Student: How does a nanobody hold a surface where greasy and aromatic side chains lie among polar groups, charges and exposed backbone? My target is the medium/long-chain acyl-CoA thioesterase YigI from Nitrogeniibacter, possibly just one domain of it.

Target sequence: MGFVGAVMTHLAPGECTIELPYREELSQHHGYFHGGVIGMLADNAAGFAGYTLMPDAASVLTVEYKINLLAPAAGERMIAEGSVVRAGRNLVITRAEVFVARGDERIHCATMQQTLMTMHPA

Starting nanobody: QVQLQESGGGLVQPGGSLRLSCAASGDLFSMFDIGWYRQAPGHQRELVAVKTSRGTTKYTESVKGRFTISRDNARKMVYLQMNSLKPEDTAVYYCNAELRLFSSGVPFRYDYWGQGTQVTVSS

The two are predicted to dock like this:
């Protein structure tokens, strides 16, 4: 189970989607997701996307990421879509795009680029 | 998403054996820690055995030497061979798949569960 009720809805080579229903405990203001929650969901989705392409028994270290908040995160559900930009031998570059859904509407509220290091087994 | 289906439960006499099977569907089975939990009436669900994605095997103390977990990533199967069964092994046995990531200092965990299979050990 995810840290606050998040659900992984898609996992495939180089791809991961994580969804999080709104709860008041996750808010900055009533109806708006906290910025820390946005960052954590993006980090998780991008991290798993990169992990899917690493060798068996490898572990993952997050080196860095940058997040840009694009719009207020008001909605019923947050969706983080993680993907791999490039997988090298040691470094994997990933992205996550974060949306909030409100009925049929989907608002792009954040974008993240992440660098992961593959920690190869001994 | 991983879906899990158990089979192989049943009624056996004390001292008998059963082999439980768990069939998994979905991609990337090799990334998951796969294991067996059990729950007897009036008790909390407890770990029985797990075989991690890194190859480590762990058992709860009460089953060591009697139960053996094995895993076939190519066929997406995990098995629990249960020998020398005792009445206290009576429970519903659940297959579990757990995916973990601890890359940025925050542990992320996702669990998937089967429906369970009944094991009853009685005279």
């Amino acid at each position: 189970m995810g840290f606050v009720g998040a659900v992984m809805t898609h996992l495939a080579p180089g791809e991961c989607t994580i969804e999080l229903p709104y709860r008041e405990e996750l808010s900055q203001h009533h109806g708006y997701f906290h910025g820390g929650v946005i960052g954590m969901l993006a980090d998780n989705a991008a991290g798993f996307a990169g992990y899917t392409l690493m060798p068996d028994a490898a572990s993952v270290l997050t080196v860095e990421y940058k997040i840009n908040l694009l719009a207020p995160a008001a909605g019923e559900r947050m969706i983080a879509e993680g993907s791999v930009v490039r997988a090298g031998r040691n470094l994997v570059i990933t992205r996550a795009e974060v949306f909030v859904a409100r009925g049929d509407e989907r608002i792009h509220c954040a974008t993240m680029q992440q660098t992961l290091m593959t920690m190869h087994p001994a | 998403q991983v879906q899990l289906q158990e089979s192989g439960g049943g009624l056996v006499q004390p001292g008998g054996s059963l082999r439980l099977s768990c069939a998994a569907s979905g991609d990337l089975f090799s990334m998951f820690d796969i294991g067996w939990y059990r729950q007897a009436p009036g008790h909390q669900r407890e770990l029985v055995a797990v075989k991690t994605s890194r190859g480590t095997t762990k058992y709860t103390e009460s089953v060591k030497g009697r139960f053996t977990i094995s895993r076939d990533n190519a066929r997406k199967m995990v098995y629990l061979q249960m020998n020398s069964l005792k009445p206290e092994d009576t429970a519903v046995y659940y297959c579990n798949a757990e995916l973990r990531l601890f890359s940025s200092g925050v542990p992320f965990r996702y669990d998937y569960w089967g429906q369970g299979t009944q094991v009853t050990v009685s005279s």

Tutor: It has to cover the nonpolar parts while giving partners to the polar groups it takes away from water. Every structure and binding effect here is computed, and none is measured. Numbering runs sequentially along each chain, with no antibody scheme. Each mutant is compared with the parent, meaning the best design so far, and the mutations are all in the binder.

Student: Do L99I and F102R together raise, lower or preserve binding?

Tutor: They raise it, in the prediction. Both lie in CDR3. I99 rests against target M8 and F48, as the leucine does. F102 only grazes target V60, whereas R102 lies along S59 and pairs its backbone with that of V60. Binder S103 gives up its packing against V60 and L61 and its backbone pairing with T62. The new strand pairing may help, but neither mutation is tested alone. This mutant becomes the parent.

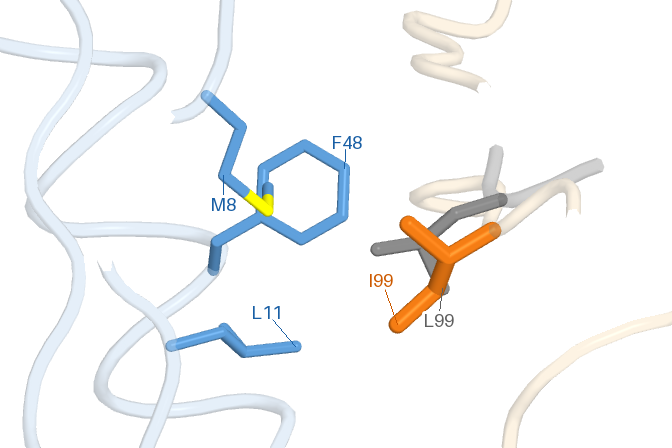
L99I beside target M8, L11 and F48, with the old side chain gray, the new one orange and target residues blue. Throughout, dashed lines are the polar contacts of just the one model drawn; some don't hold up in repeat predictions, and the text doesn't count them.

Student: Would an S104N mutant lose its grip?

Tutor: No, its predicted grip stays about the same. Serine and asparagine at this CDR3 position both just brush target V60 and L61, so the amide finds no steady partner here. The parent stays.

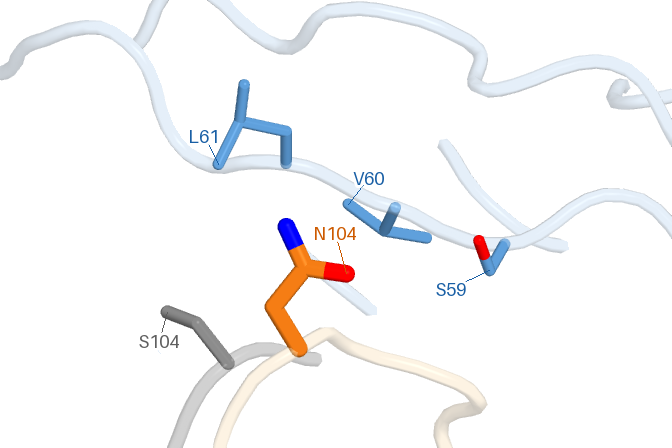
S104N near target S59, V60 and L61.

Student: What about L28V, R54Y and L101W? Are they worth making?

Tutor: Probably not, as binding is predicted to fall. In CDR1, V28 keeps target L11 and T52 but no longer reaches A12 or P13. In CDR2, Y54 loses the arginine's packing and hydrogen bond with target A57. In CDR3, W101 gains a hydrogen bond to target D43 and touches N44 and L116, but leaves Y51, while binder R102 loses its pairing with V60. The indole may displace the loop, though any of these mutations could be responsible.

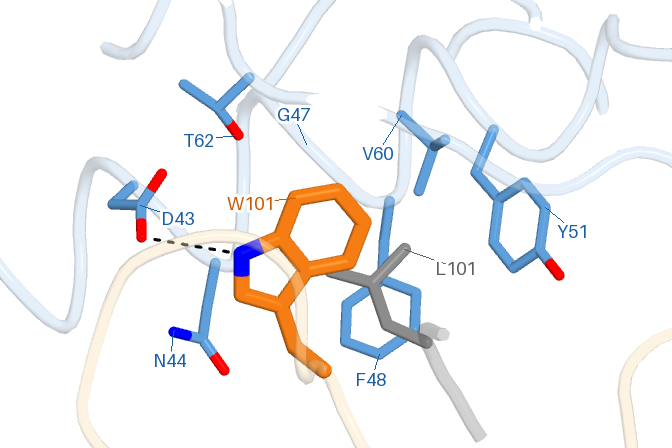
L101W among target D43, N44, G47, F48, Y51, V60 and T62.

Student: How would you describe the impact of R100Y, R102S and Y110N?

Tutor: Strongly negative, by prediction. CDR3 position 100 hardly meets target F48 and Y51 with either side chain. S102 loses the contacts with S59 and V60. Y110 spreads across target G2, A6, V7, M8, I18, N44 and F48 and hydrogen-bonds to N44, whereas N110 holds only M8, through packing and a bond to its backbone. Stripping both sites probably explains the drop.

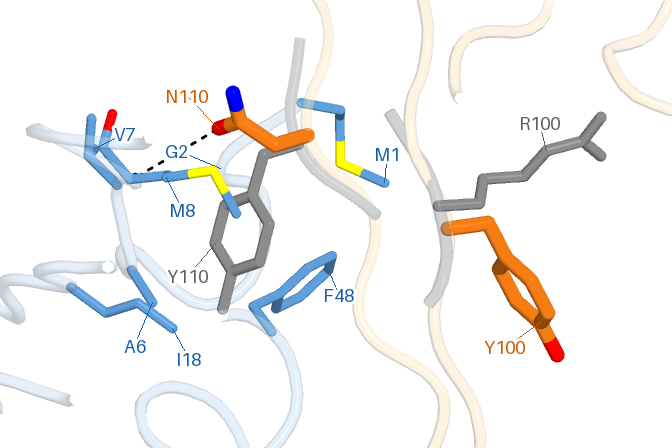
Y110N and R100Y, with target residues including A6, V7, M8, I18 and F48.

Student: Is F108I harmful or helpful to the complex?

Tutor: Neither, it is modelled as roughly neutral. In CDR3, F108 leans on target M40 and N44, and I108 on N44 and F48. Trading one hydrophobic neighbor for another seems an even exchange, so a ring appears optional here. The parent keeps F108.

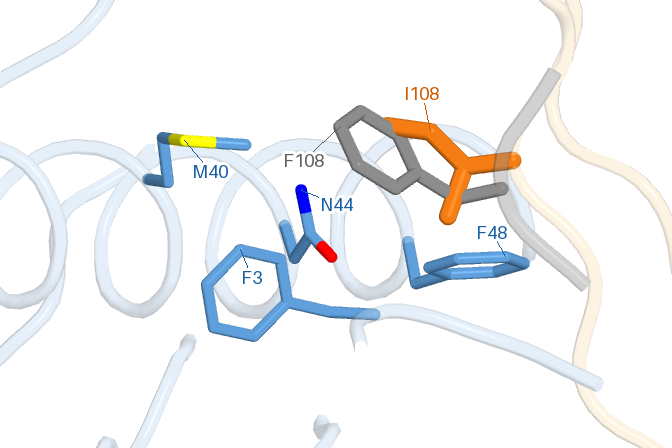
F108I with target F3, M40, N44 and F48.

Student: Does S104E raise, lower or preserve binding?

Tutor: It is expected to preserve it. Like serine, glutamate only skims target V60 and L61. The charge probably stays in water, where it costs and earns little, and the mutation is not kept.

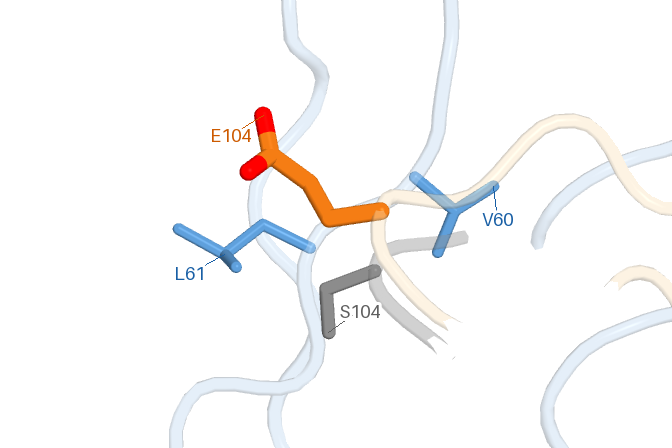
S104E next to target V60 and L61.

Student: If S103A were made, would the hold loosen?

Tutor: No, the computed hold is about the same. This CDR3 residue makes only glancing contact with target V60 either way. In this parent its hydroxyl has no steady target partner to lose. S103 stays.

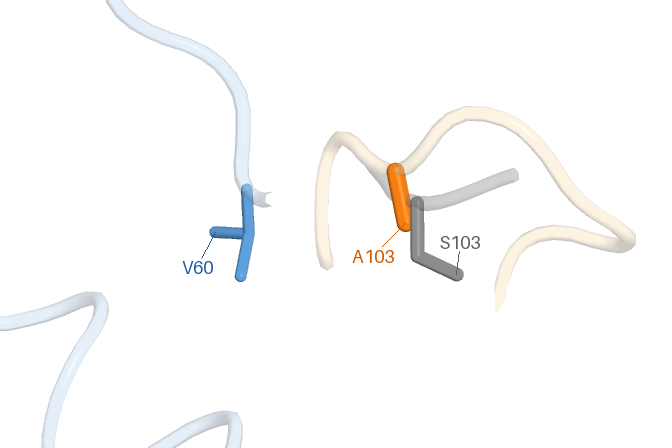
S103A beside target V60.

Student: I'm thinking about Y112D. Is it worth it?

Tutor: Probably not, since weaker binding is predicted. Y112 in CDR3 hydrogen-bonds to the backbone of target M8, while the short aspartate makes no lasting contact. Binder R54 also lets go of A57, and R102 loses its pairing with V60. The tyrosine may therefore help set the pose of the whole nanobody.

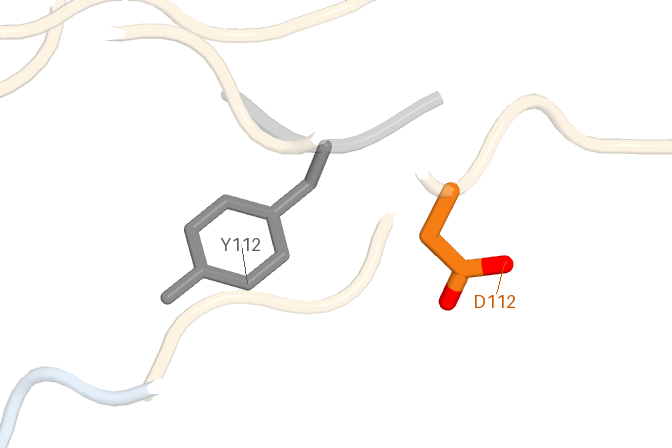
Y112D, with the old binder laid onto the new pose and no target residue close enough to be drawn.

Student: What impact would M31K have?

Tutor: A positive one, the prediction says. M31 in CDR1 lies against target Y51 and T52. Lysine keeps both contacts, and adds a salt bridge and packing with D56 and a hydrogen bond to the backbone of M54. Its carbon chain seems to do the methionine's job while its charged tip serves the polar loop beyond. Binder S30 also bonds to D56 and I99 reaches Y51, although L28 leaves P13. This is the new parent.

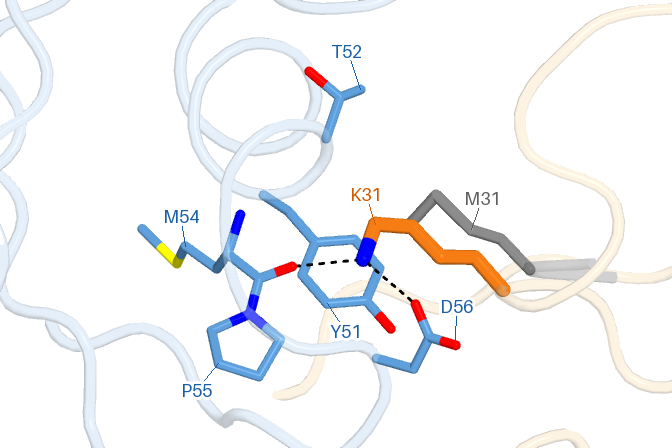
M31K with target Y51, T52, M54, P55 and D56.

Student: Is Y110N on its own helpful or harmful?

Tutor: Harmful, as modelled. Asparagine again keeps only target M8 and bonds to its backbone, giving up A6, V7, I18, F48 and the hydrogen bond to N44. Binder R102 loses its V60 pairing too, and new backbone bonds from K31 don't compensate. With the mutation isolated, we can infer that a small amide cannot replace a ring spanning so much mostly nonpolar surface.

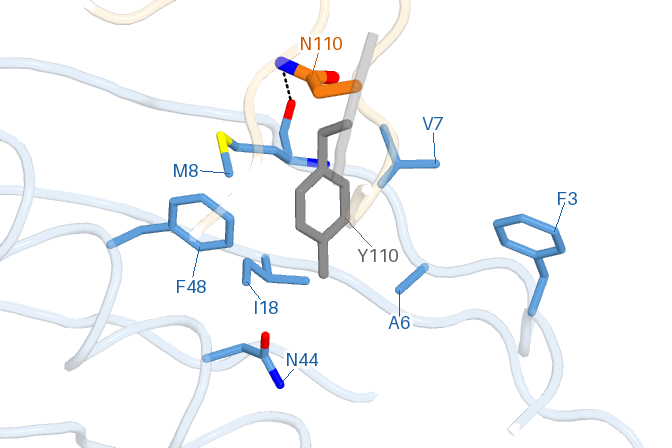
Y110N among target F3, A6, V7, M8, I18, N44 and F48.

Student: Which way do D27Y, I99F and P107I move binding?

Tutor: They are predicted to lower it. Y27 in CDR1 adds target A12 to the aspartate's contact with P13, while binder L28 loses A12. F99 adds target L11 to M8, F48 and Y51. Position 107 in CDR3 stays clear of the target either way. The contacts don't explain the decline. Crowding or the loss of proline's stiffness is possible, but neither is established.

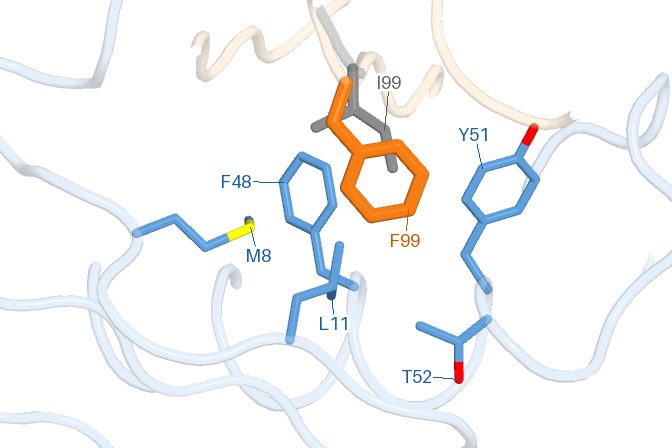
I99F with target M8, L11, F48, Y51 and T52.

Student: Would a mutant with R54L, R102K and Y110H lose its grip?

Tutor: Yes, its predicted grip loosens greatly. L54 still touches target A57 but cannot donate a side-chain hydrogen bond. K102 keeps the charge, yet scarcely reaches S59 and loses the V60 pairing. H110 retains only M8, and binder F32 and Y112 lose their holds on L11 and the M8 backbone. Histidine seems too small or polar to stand in for tyrosine, though the blame can't be divided.

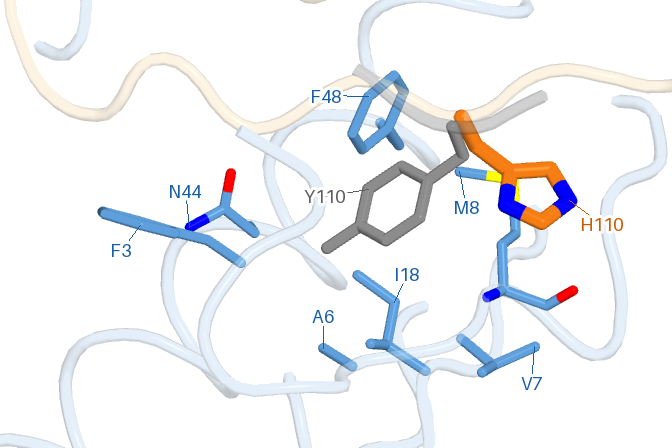
Y110H among target F3, A6, V7, M8, I18, N44 and F48.

Student: Is F32V worth making?

Tutor: Probably not, because binding is expected to fall. F32 in CDR1 sits against target L11, and valine has no steady contact. Binder Q1 also loses a hydrogen bond to target H10. Valine is hydrophobic too, so the likely problem is reach.

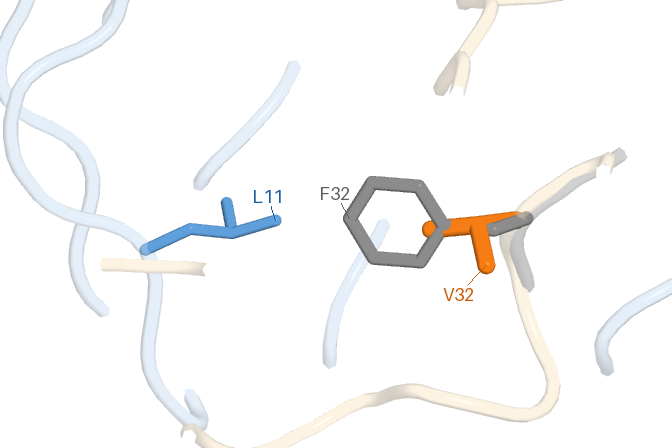
F32V beside target L11.

Student: How would you describe the effect of S30T?

Tutor: Negligible, in the calculation. Both CDR1 side chains carry a hydroxyl, and both hydrogen-bond to target D56. Binder Q1 leaves H10 here without evident cost, which suggests that the missing ring matters more than that bond in F32V. The parent keeps S30.

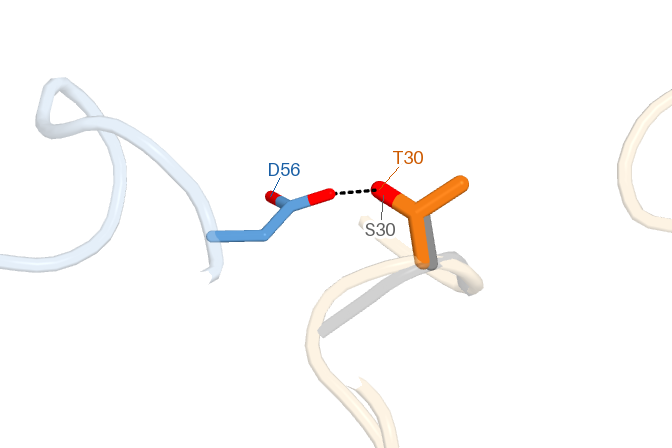
S30T beside target D56.

Student: Are S30G, F32K and L101V together harmful or helpful?

Tutor: They are predicted to be very harmful. G30 loses the hydrogen bond to target D56, and K32 loses L11. V101 still meets F48, Y51 and V60 but falls short of G47, where the absence of a side chain leaves room for leucine. Binder F108 loses F3, and Y112 its bond to M8. These losses probably add up, and only position 32 has shown a cost when changed alone.

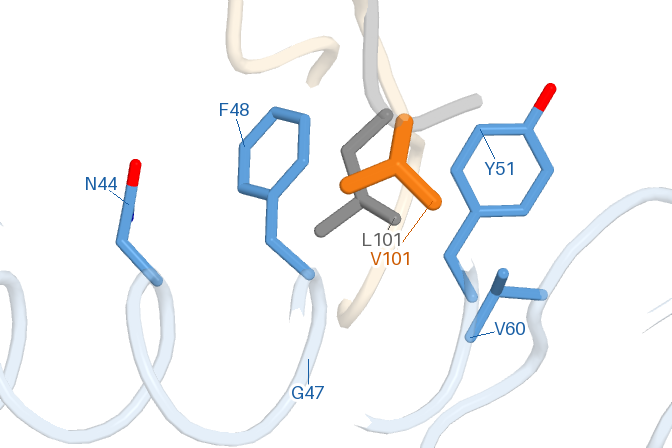
L101V with target N44, G47, F48, Y51 and V60.

Student: Do S53I, S104N and F108Y raise, lower or preserve binding?

Tutor: They raise predicted binding. I53 in CDR2 settles against target A57, which the serine does not hold. Where S104 grazes V60, N104 pairs with its backbone, lies against L61 and forms hydrogen bonds with T62, including its backbone. Y108 keeps N44 and exchanges F3 for F48. Binder Q1 shifts to the backbones of H10 and L11, and R54 loses its bond to A57. S104N alone is neutral in the earlier parent, so its new contacts may depend on the other changes, and no single mutation earns the credit. The whole set is carried forward.

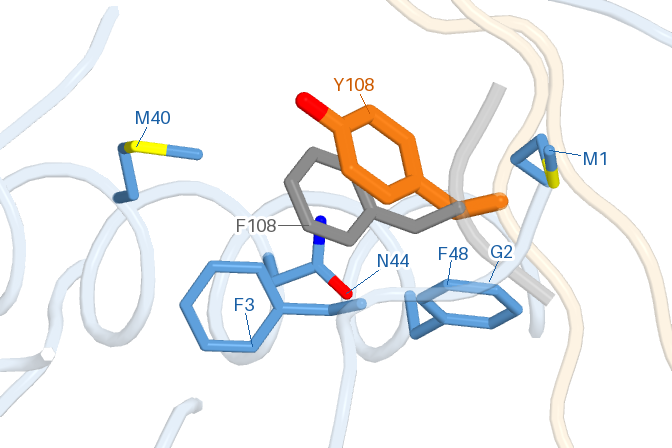
F108Y with target residues including F3, M40, N44 and F48.

Student: Which design is best overall?

Tutor: That one, carrying M31K, S53I, L99I, F102R, S104N and F108Y. It is predicted to bind far better than the start, and its interface is modelled with confidence.

Final nanobody: QVQLQESGGGLVQPGGSLRLSCAASGDLFSKFDIGWYRQAPGHQRELVAVKTIRGTTKYTESVKGRFTISRDNARKMVYLQMNSLKPEDTAVYYCNAEIRLRSNGVPYRYDYWGQGTQVTVSS

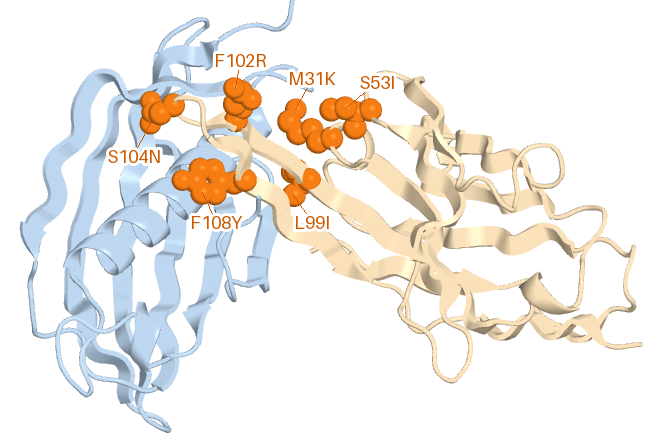
The whole final complex, with the target pale blue, the binder pale orange and side chains that differ from the start as orange spheres.

Student: So what does this target want from a binder?

Tutor: The predictions favor broad hydrophobic cover with well-placed polar partners. Binder Y110 spans the patch around target M8, I18 and F48 while bonding to N44, Y112 sits at M8, and F32 reaches L11. Aliphatic L28, I99 and L101 cover the surface from L11 across F48 and Y51 to V60. The target's acidic D56 suits a lysine at binder position 31 and a hydroxyl at 30. In the best design, I53 covers target A57, and R102 and N104 engage the strand from S59 to T62. Position 108 accepts either aliphatic or aromatic bulk.

The predictions argue against smaller side chains at 32, 110 and 112. With less certainty, since these mutations come in groups, they also disfavor replacing R102, resizing L101 or putting a ring at 99.